The target was an ATP-binding protein from Corynebacterium.

Target sequence: MDIKIGLADTPRELVIKLPEGQEDFISTIEQAIDAGQATVKVVDDKERTYLIRTDRIAYVEQGSTTARSVGFMR

Starting nanobody, numbered sequentially along the chain: EVQLVESGGGVVQPGGSLRLSCAASGFTFSSKTMYWYRQAAGIERELIASIWNGGRTKYVDSVKGRFTISRDNSENTMYLQMNSLRAEDTGLYYCATFLRSSARFGLVWGQGTLVTVSS

The predicted pose of the binder on its target:
């Protein structure tokens, strides 16, 4: 599952592949922002850690299209 | 429906004061961090003040000491007290908060209220 994080003052998006079972990551970011935490930690599917300043987040999109497959049997 | 409605803008002389209000509905206001942004002509919208649900605040340097953000959770309303106004404070002032919609979490804005500081 991919998460896309739009950062303030830049057109760049940070794209992170999340481990399975991380359906609630937007809630984690929302809670960090509303609790006034300076950073939120994201760990990707290869165990790399990102520290993201909460005051630099413009938006978060959660979800990826599964890799498109043309299933001629399905 | 989520609504953020700014009010209190107007024309004021340099050195004057204005108090802006942001009336919120359609979400649990008391749990959300709220923001004031402003946009001058020809400039990107900029964050100027933040207030957390516990009342902690943060300001950009250009408004520190002159602007005070506050909230009244019982009235679902956020305020911005603007003192010692300067010509460079002229612009549209927006309140905002982060809200989740389906797979997207991002800033939701009001319509803005115009502040004009003219000499």
């Amino acid at each position: 599952m991919d998460i896309k994080i739009g950062l303030a003052d830049t057109p760049r998006e940070l794209v992170i592949k999340l481990p399975e079972g991380q359906e609630d990551f937007i809630s984690t970011i929302e809670q960090a922002i509303d609790a006034g935490q300076a950073t939120v930690k994201v760990v990707d599917d290869k165990e790399r850690t990102y520290l993201i300043r909460t005051d630099r987040i413009a938006y978060v999109e959660q979800g990826s299209t599964t890799a498109r497959s043309v299933g001629f049997m399905r | 429906e989520v609504q953020l409605v700014e009010s209190g803008g107007g024309v004021v002389q340099p050195g004057g004061s204005l108090r802006l209000s942001c009336a919120a509905s359609g979400f649990t206001f008391s749990s959300k961090t709220m923001y004031w942004y402003r946009q001058a002509a020809g400039i990107e919208r900029e964050l100027i003040a933040s207030i957390w649900n516990g009342g902690r605040t943060k300001y950009v340097d250009s408004v520190k000491g002159r602007f005070t953000i506050s909230r009244d959770n019982s009235e679902n309303t956020m305020y911005l007290q603007m003192n010692s106004l300067r010509a460079e404070d002229t612009g549209l002032y927006y309140c905002a908060t982060f809200l989740r919609s389906s797979a997207r979490f991002g800033l939701v804005w009001g319509q803005g209220t115009l502040v004009t500081v003219s000499s």

All structures and effects on binding were computed, not measured.

## Step 1

In W52F+R100S+L107M, the binder's W52 had lain against target I33, D34 and G36, R100 had engaged D24, I26 and S27, and L107 had grazed A58. With these mutations introduced, predicted binding weakened sharply. No reliable pose emerged, so the loss of R100's salt bridge and packing was only a plausible cause.

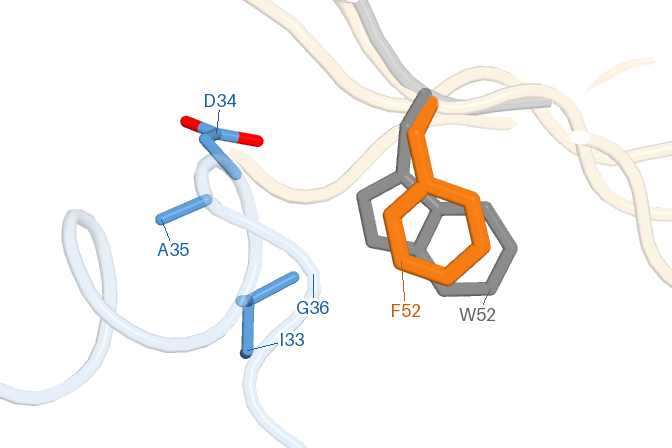
W52F overlaid on the earlier pose near target I33, D34 and G36, with the old side chain gray, the new one orange and target residues blue. The close-ups each come from a single predicted structure, whose polar contacts are dashed; some don't hold up in repeat predictions, and the text doesn't count them.

## Step 2

The binder received S31N+F98V+A103I. S31 had brushed target D34, F98 had rested on I33, I57 and A58, and A103 had paired backbones with Q62. The predicted outcome was a steep decline, with no dependable placement. Valine may have been too short to cover the hydrophobic patch under F98.

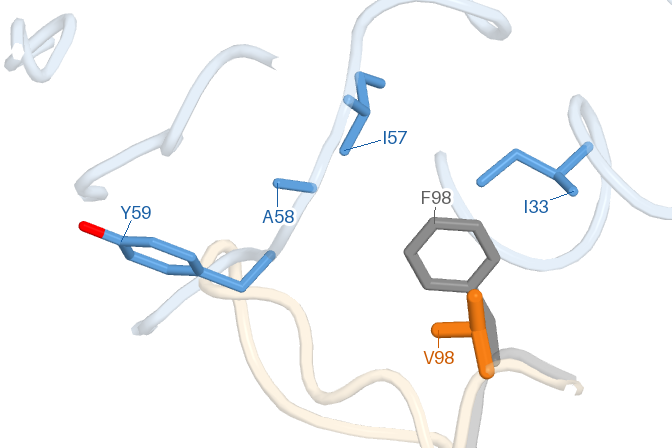
F98V overlaid on the earlier pose, with target I33, I57 and A58.

## Step 3

S31G+R56K+K58N+G106R replaced two binder residues with only light contacts, S31 and G106, along with R56, hydrogen-bonded to the target's G36 backbone, and K58, salt-bridged to D55. This made predicted binding about the same, and the start remained the running best. R106 lay against target Y59, while K56 and N58 found no steady partners, suggesting that the lost polar contacts were dispensable.

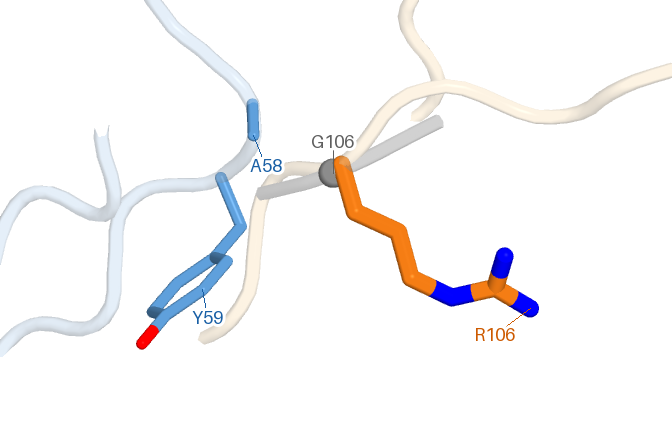
G106R beside target A58 and Y59.

## Step 4

F105L+G106F altered CDR3, where F105 had covered target I26, E30, I33 and V60, and G106 had skimmed A58 and Y59. With this pair introduced, predicted binding improved, giving a new running best. L105 retained packing with target E30 and V60 and the backbone bond to V60, while F106 made little contact. The binder's T33 now rested on target I33, perhaps because leucine allowed a closer fit, although neither mutation was tested alone.

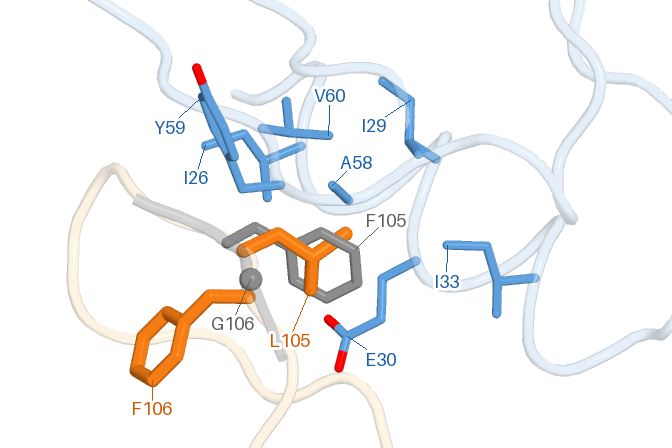
F105L+G106F among target I26, E30, I33, Y59 and V60.

## Step 5

CDR1 received S31H+K32N+T33F. S31 had sat near target D34, K32 had formed salt bridges with E30 and D34, and T33 had hydrogen-bonded to the I33 and D34 backbone. The result was a large predicted decline without a credible pose. Removing a positive charge beside two carboxylates and putting a ring in place of threonine's hydroxyl could both have contributed.

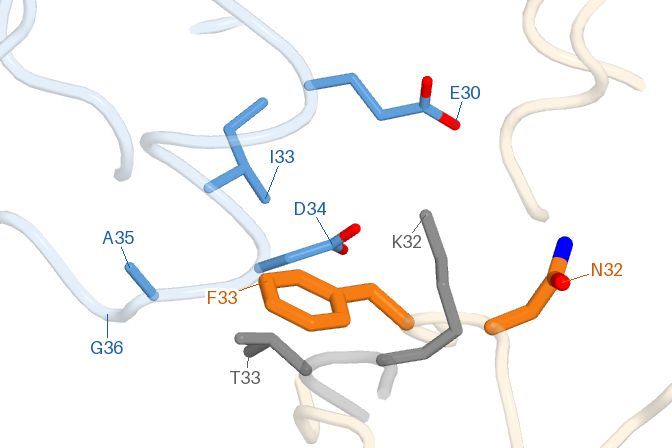
T33F and K32N near target E30, I33 and D34.

## Step 6

W52Y+R104T+L105H+F106N changed the binder's W52, against target A35 and G36; R104, against E61; L105, against E30 and V60; and the loosely engaged F106. The set made predicted binding much weaker, and the pose was uncertain. Likely costs were a more polar side chain at 105 and the loss of arginine beside the target's acidic E61.

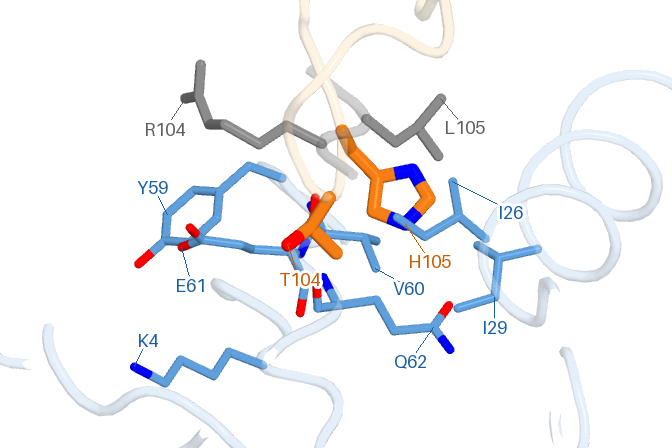
L105H and R104T overlaid on the earlier pose, with target I26, V60 and E61.

## Step 7

Before T33A+W52N+R56G+F98L, the binder's T33 had bonded to target I33 and D34, W52 and R56 had met G36, and F98 had covered I33, I57 and A58. With these mutations in place, predicted binding stayed about the same, and they were not kept.

A33 preserved a backbone bond to target D34, N52 bonded to A35's backbone, L98 held only I33, and G56 was disengaged. The binder's N53 newly paired with target D34 and its L47 reached D55, possibly offsetting the losses.

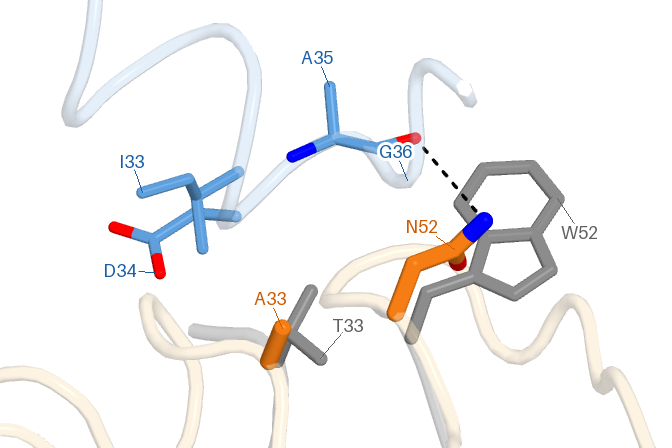
W52N and T33A along target I33, D34, A35 and G36.

## Step 8

The next change was Y35S+F98L+R100F. The binder's Y35 had grazed target I33, F98 had occupied the I33 patch, and R100 had reached D24, I26 and S27. The outcome was a severe predicted decline, with no trustworthy pose. Because L98 had been tolerated in step 7, albeit in different company, suspicion fell more on the rigid, uncharged ring at 100 or the loss of Y35.

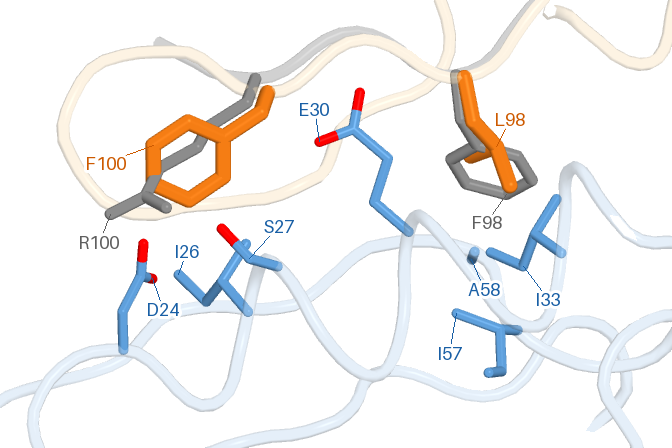
F98L and R100F overlaid on the earlier pose, with target D24, I26, I33 and A58.

## Step 9

S31G+W52S+F98M+F106N replaced the binder's S31, near target D34, and three aromatics: W52 on A35 and G36, F98 on I33, I57 and A58, and F106 near Y59. Together they made predicted binding stronger and were carried forward.

M98 kept target I33 and A58, while the other new residues made only glancing contacts. The binder's N53 paired backbones with target D34, and both N53 and T33 packed against it, although the K58 salt bridge was lost. As in step 7, a smaller residue at 52 may have let CDR2 settle closer.

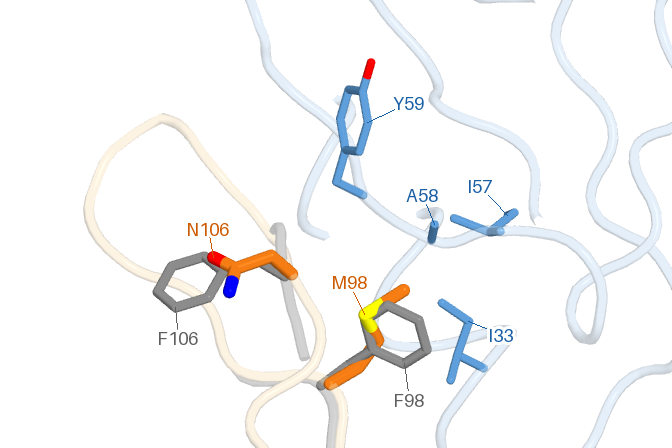
F98M and F106N beside target I33, I57, A58 and Y59.

## Step 10

T33A+N53S+R100S altered the binder's T33 and N53, both holding target D34, and R100, salt-bridged to D24. Once these were introduced, predicted binding weakened greatly. The nanobody adopted a different pose, with A33 at target G21, S53 at E23 and S100 at T28. Disturbing two anchoring regions at once probably cost it the original site.

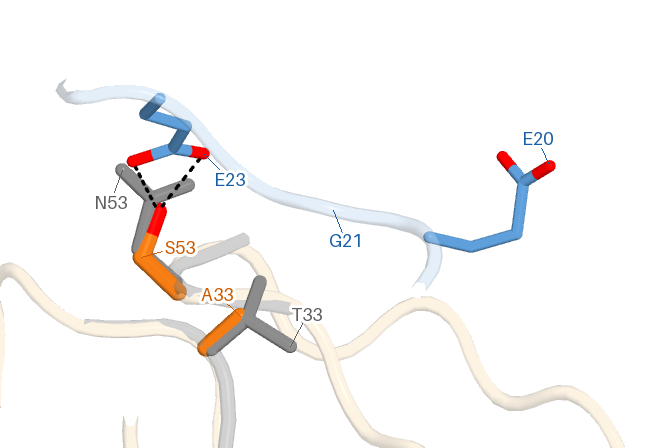
T33A and N53S near target E20, G21 and E23, with the old binder overlaid on the new pose.

## Step 11

CDR3 was changed by R100H+L105N. R100 had spanned target D24, I26 and S27, and L105 had nestled against I26, E30 and V60. The predicted outcome was a large decline, and no pose was convincing. Both replacements plausibly deprived target I26 of aliphatic cover, and histidine was a poor substitute in a salt bridge.

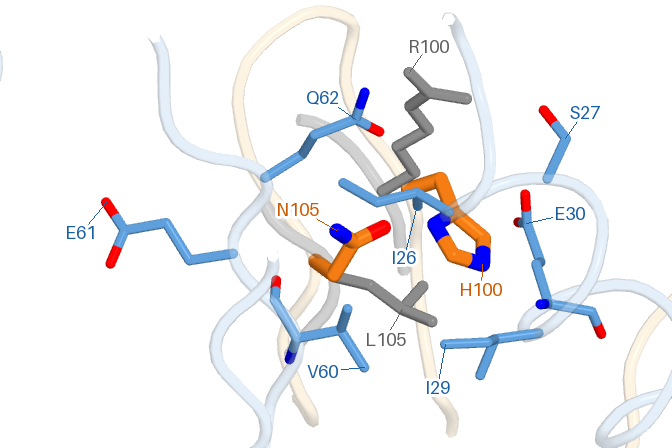
L105N and R100H overlaid on the earlier pose, with target I26, S27, E30 and V60.

## Step 12

R56N+R100M removed two binder arginines, one bonded to the target's G36 backbone and the other to D24 and S27. The pair made little difference to predicted binding, so the running best stood. N56 had no stable contact, but M100 lay along target I26 and E30. A long, flexible side chain at 100 therefore seemed to matter more than its charge.

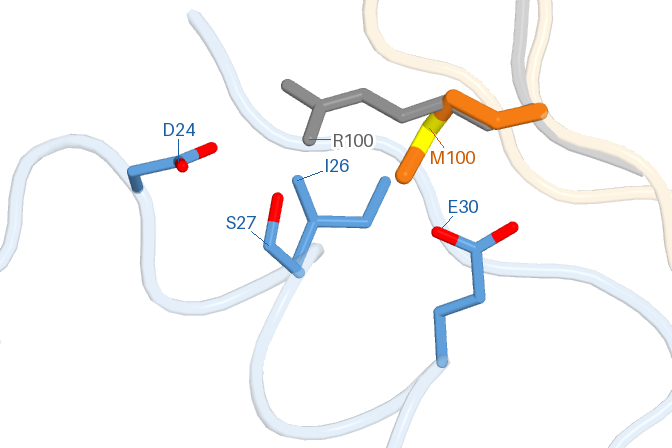
R100M with target D24, I26, S27 and E30.

## Step 13

In G31L+M98N+A103S+L105T, the binder's G31 had brushed target D34, M98 had touched I33 and A58, A103 had paired with Q62, and L105 had contacted I26, E30 and V60. With these introduced, predicted binding fell steeply and the placement became unreliable. Putting small polar residues at both 98 and 105 probably undermined the hydrophobic center of the interface.

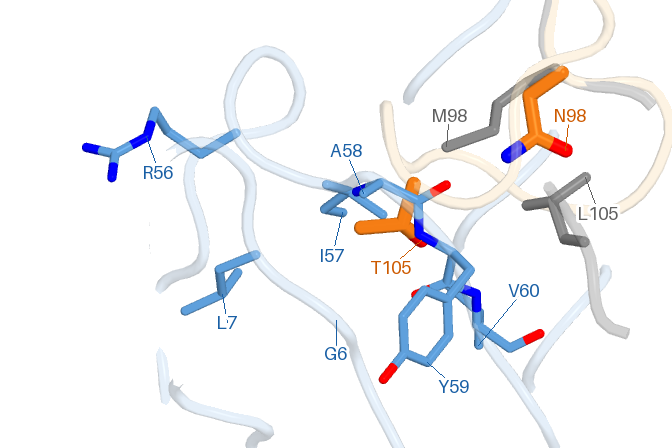
L105T and M98N overlaid on the earlier pose, with target I57, A58, Y59 and V60.

## Step 14

The binder received N53S+R104Y. N53 had hydrogen-bonded to target D34, while R104 had lain on Y59 and formed a salt bridge with E61. The outcome was a major predicted decline, with no well-defined pose. Serine may have lacked asparagine's reach, and tyrosine could not supply the charge, but their effects could not be separated.

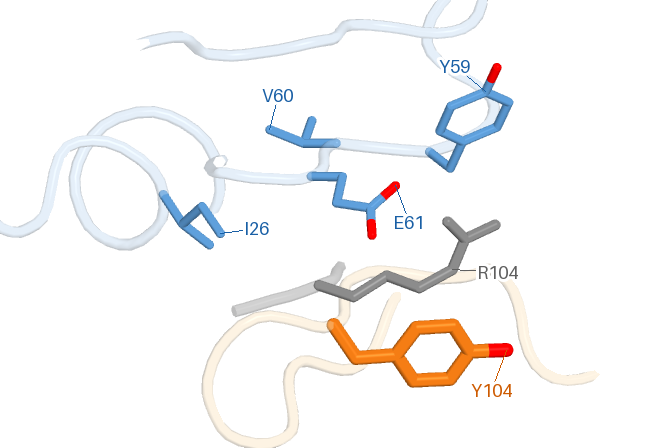
R104Y overlaid on the earlier pose, with target Y59, V60 and E61.

## Step 15

K32T+T33A+S52G+M98I changed the binder's K32, paired with target E30 and D34; T33, bonded to I33 and D34; the lightly touching S52; and M98, on I33 and A58. This made predicted binding weaker.

The pose shifted, and binder positions 32, 33 and 53 all released target D34. I98 met target E30 and I33, and framework E44 formed a salt bridge with target R53. These contacts apparently did not repay the lost grip around D34.

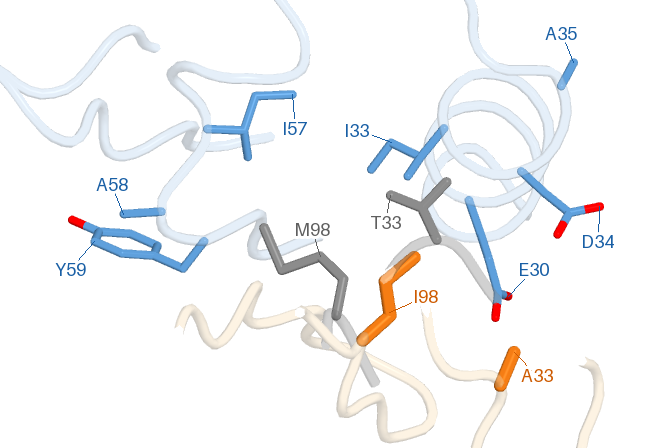
M98I and T33A with target E30, I33, D34 and A58.

## Step 16

Before N53K+R56Y+L105D, the binder's N53 had held target D34, R56 had bonded to G36, and L105 had sat among I26, E30 and V60. When the mutations were introduced, predicted binding weakened drastically, leaving no reliable pose. Aspartate at 105 would have put a negative charge beside both hydrophobic residues and a glutamate, and losing N53 may have added to the cost.

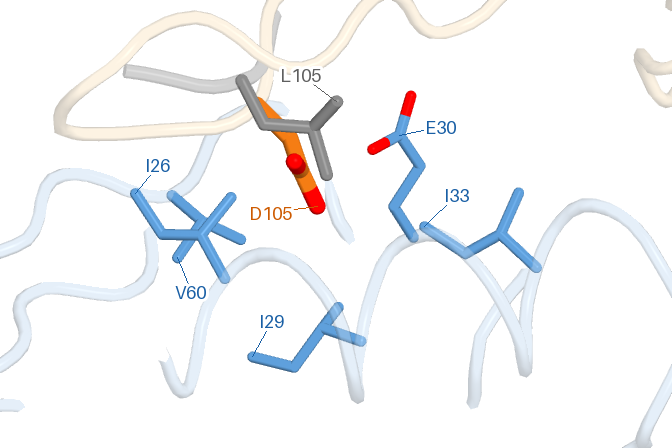
L105D overlaid on the earlier pose, with target I26, E30 and V60.

## Step 17

The change K32H+T33H+L105V affected the binder's K32 and T33, which had gripped target E30, I33 and D34, and L105, between I26 and V60. The predicted outcome was a large decline. In a shifted pose, V105 still held target I26 and V60, but H32 disengaged, H33 only grazed D34, and N53 let go of it. This pointed more toward the CDR1 histidines than the valine.

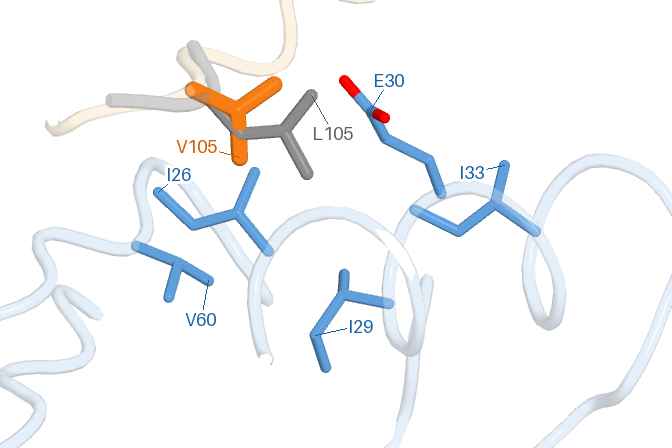
L105V among target I26, I29, E30, I33 and V60.

## Step 18

M98F+A103R+N106G replaced the binder's M98, on target I33 and A58; A103, backbone-paired with Q62; and N106, just touching A58 and Y59. These made predicted binding stronger and gave a new running best. F98 regained target I57, and R103 kept the backbone bond while lying against Q62 and S64. G106 remained marginal, so added packing at 98, 103 or both was the likely reason.

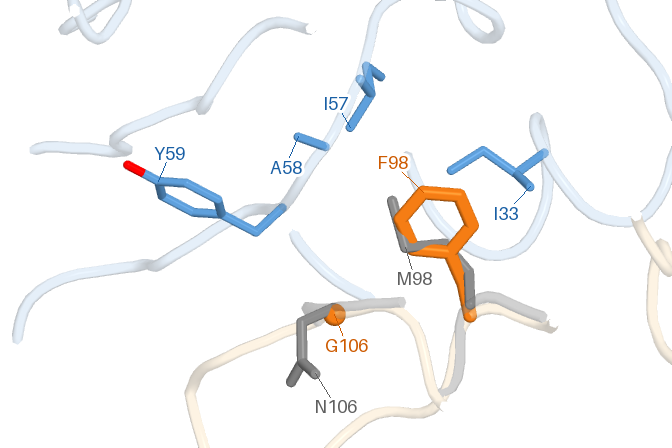
M98F and N106G beside target I33, I57, A58 and Y59.

## The overall best

The step 18 design was the overall best, predicted to bind far better than the start and modelled with a confident interface. Since positions 98 and 106 had reverted, its net mutations were S31G+W52S+A103R+F105L.

Final sequence: EVQLVESGGGVVQPGGSLRLSCAASGFTFSGKTMYWYRQAAGIERELIASISNGGRTKYVDSVKGRFTISRDNSENTMYLQMNSLRAEDTGLYYCATFLRSSRRLGLVWGQGTLVTVSS

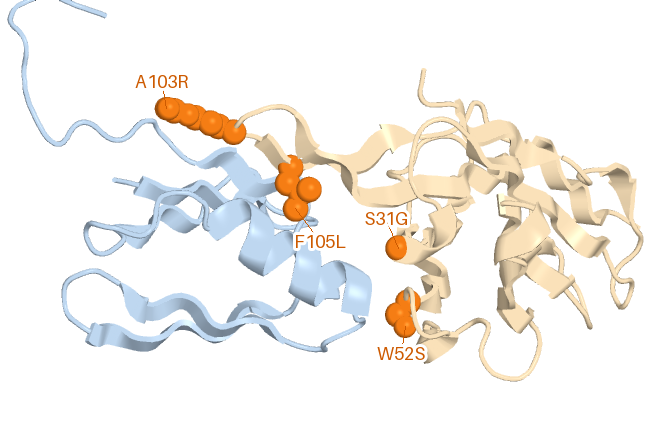
The whole final complex, with the target pale blue, the binder pale orange and side chains that differ from the start as orange spheres.

## What the target wanted

The predictions favored a hydrophobic center spanning the target's helix and adjacent strand. Binder position 98 suited phenylalanine or methionine over target I33 and A58, and 105 suited leucine against I26, E30 and V60. Backbone bonds from 103 and 105 joined CDR3 to target Q62 and V60, with arginine at 103 adding packing and arginine at 104 pairing with E61. Position 100 favored a long, flexible residue, arginine or methionine, along target I26.

Around target D34, the models preferred lysine at binder position 32 for salt bridges, threonine at 33 and asparagine at 53 for hydrogen bonds, and a small polar residue at 52. Positions 56, 58 and 106 were comparatively forgiving.

The predictions disfavored polar or acidic residues at 105, short or beta-branched ones at 98, rings at 33, and replacement of K32, N53 or R104. Every step combined mutations, so these preferences remained inferences from recurring patterns.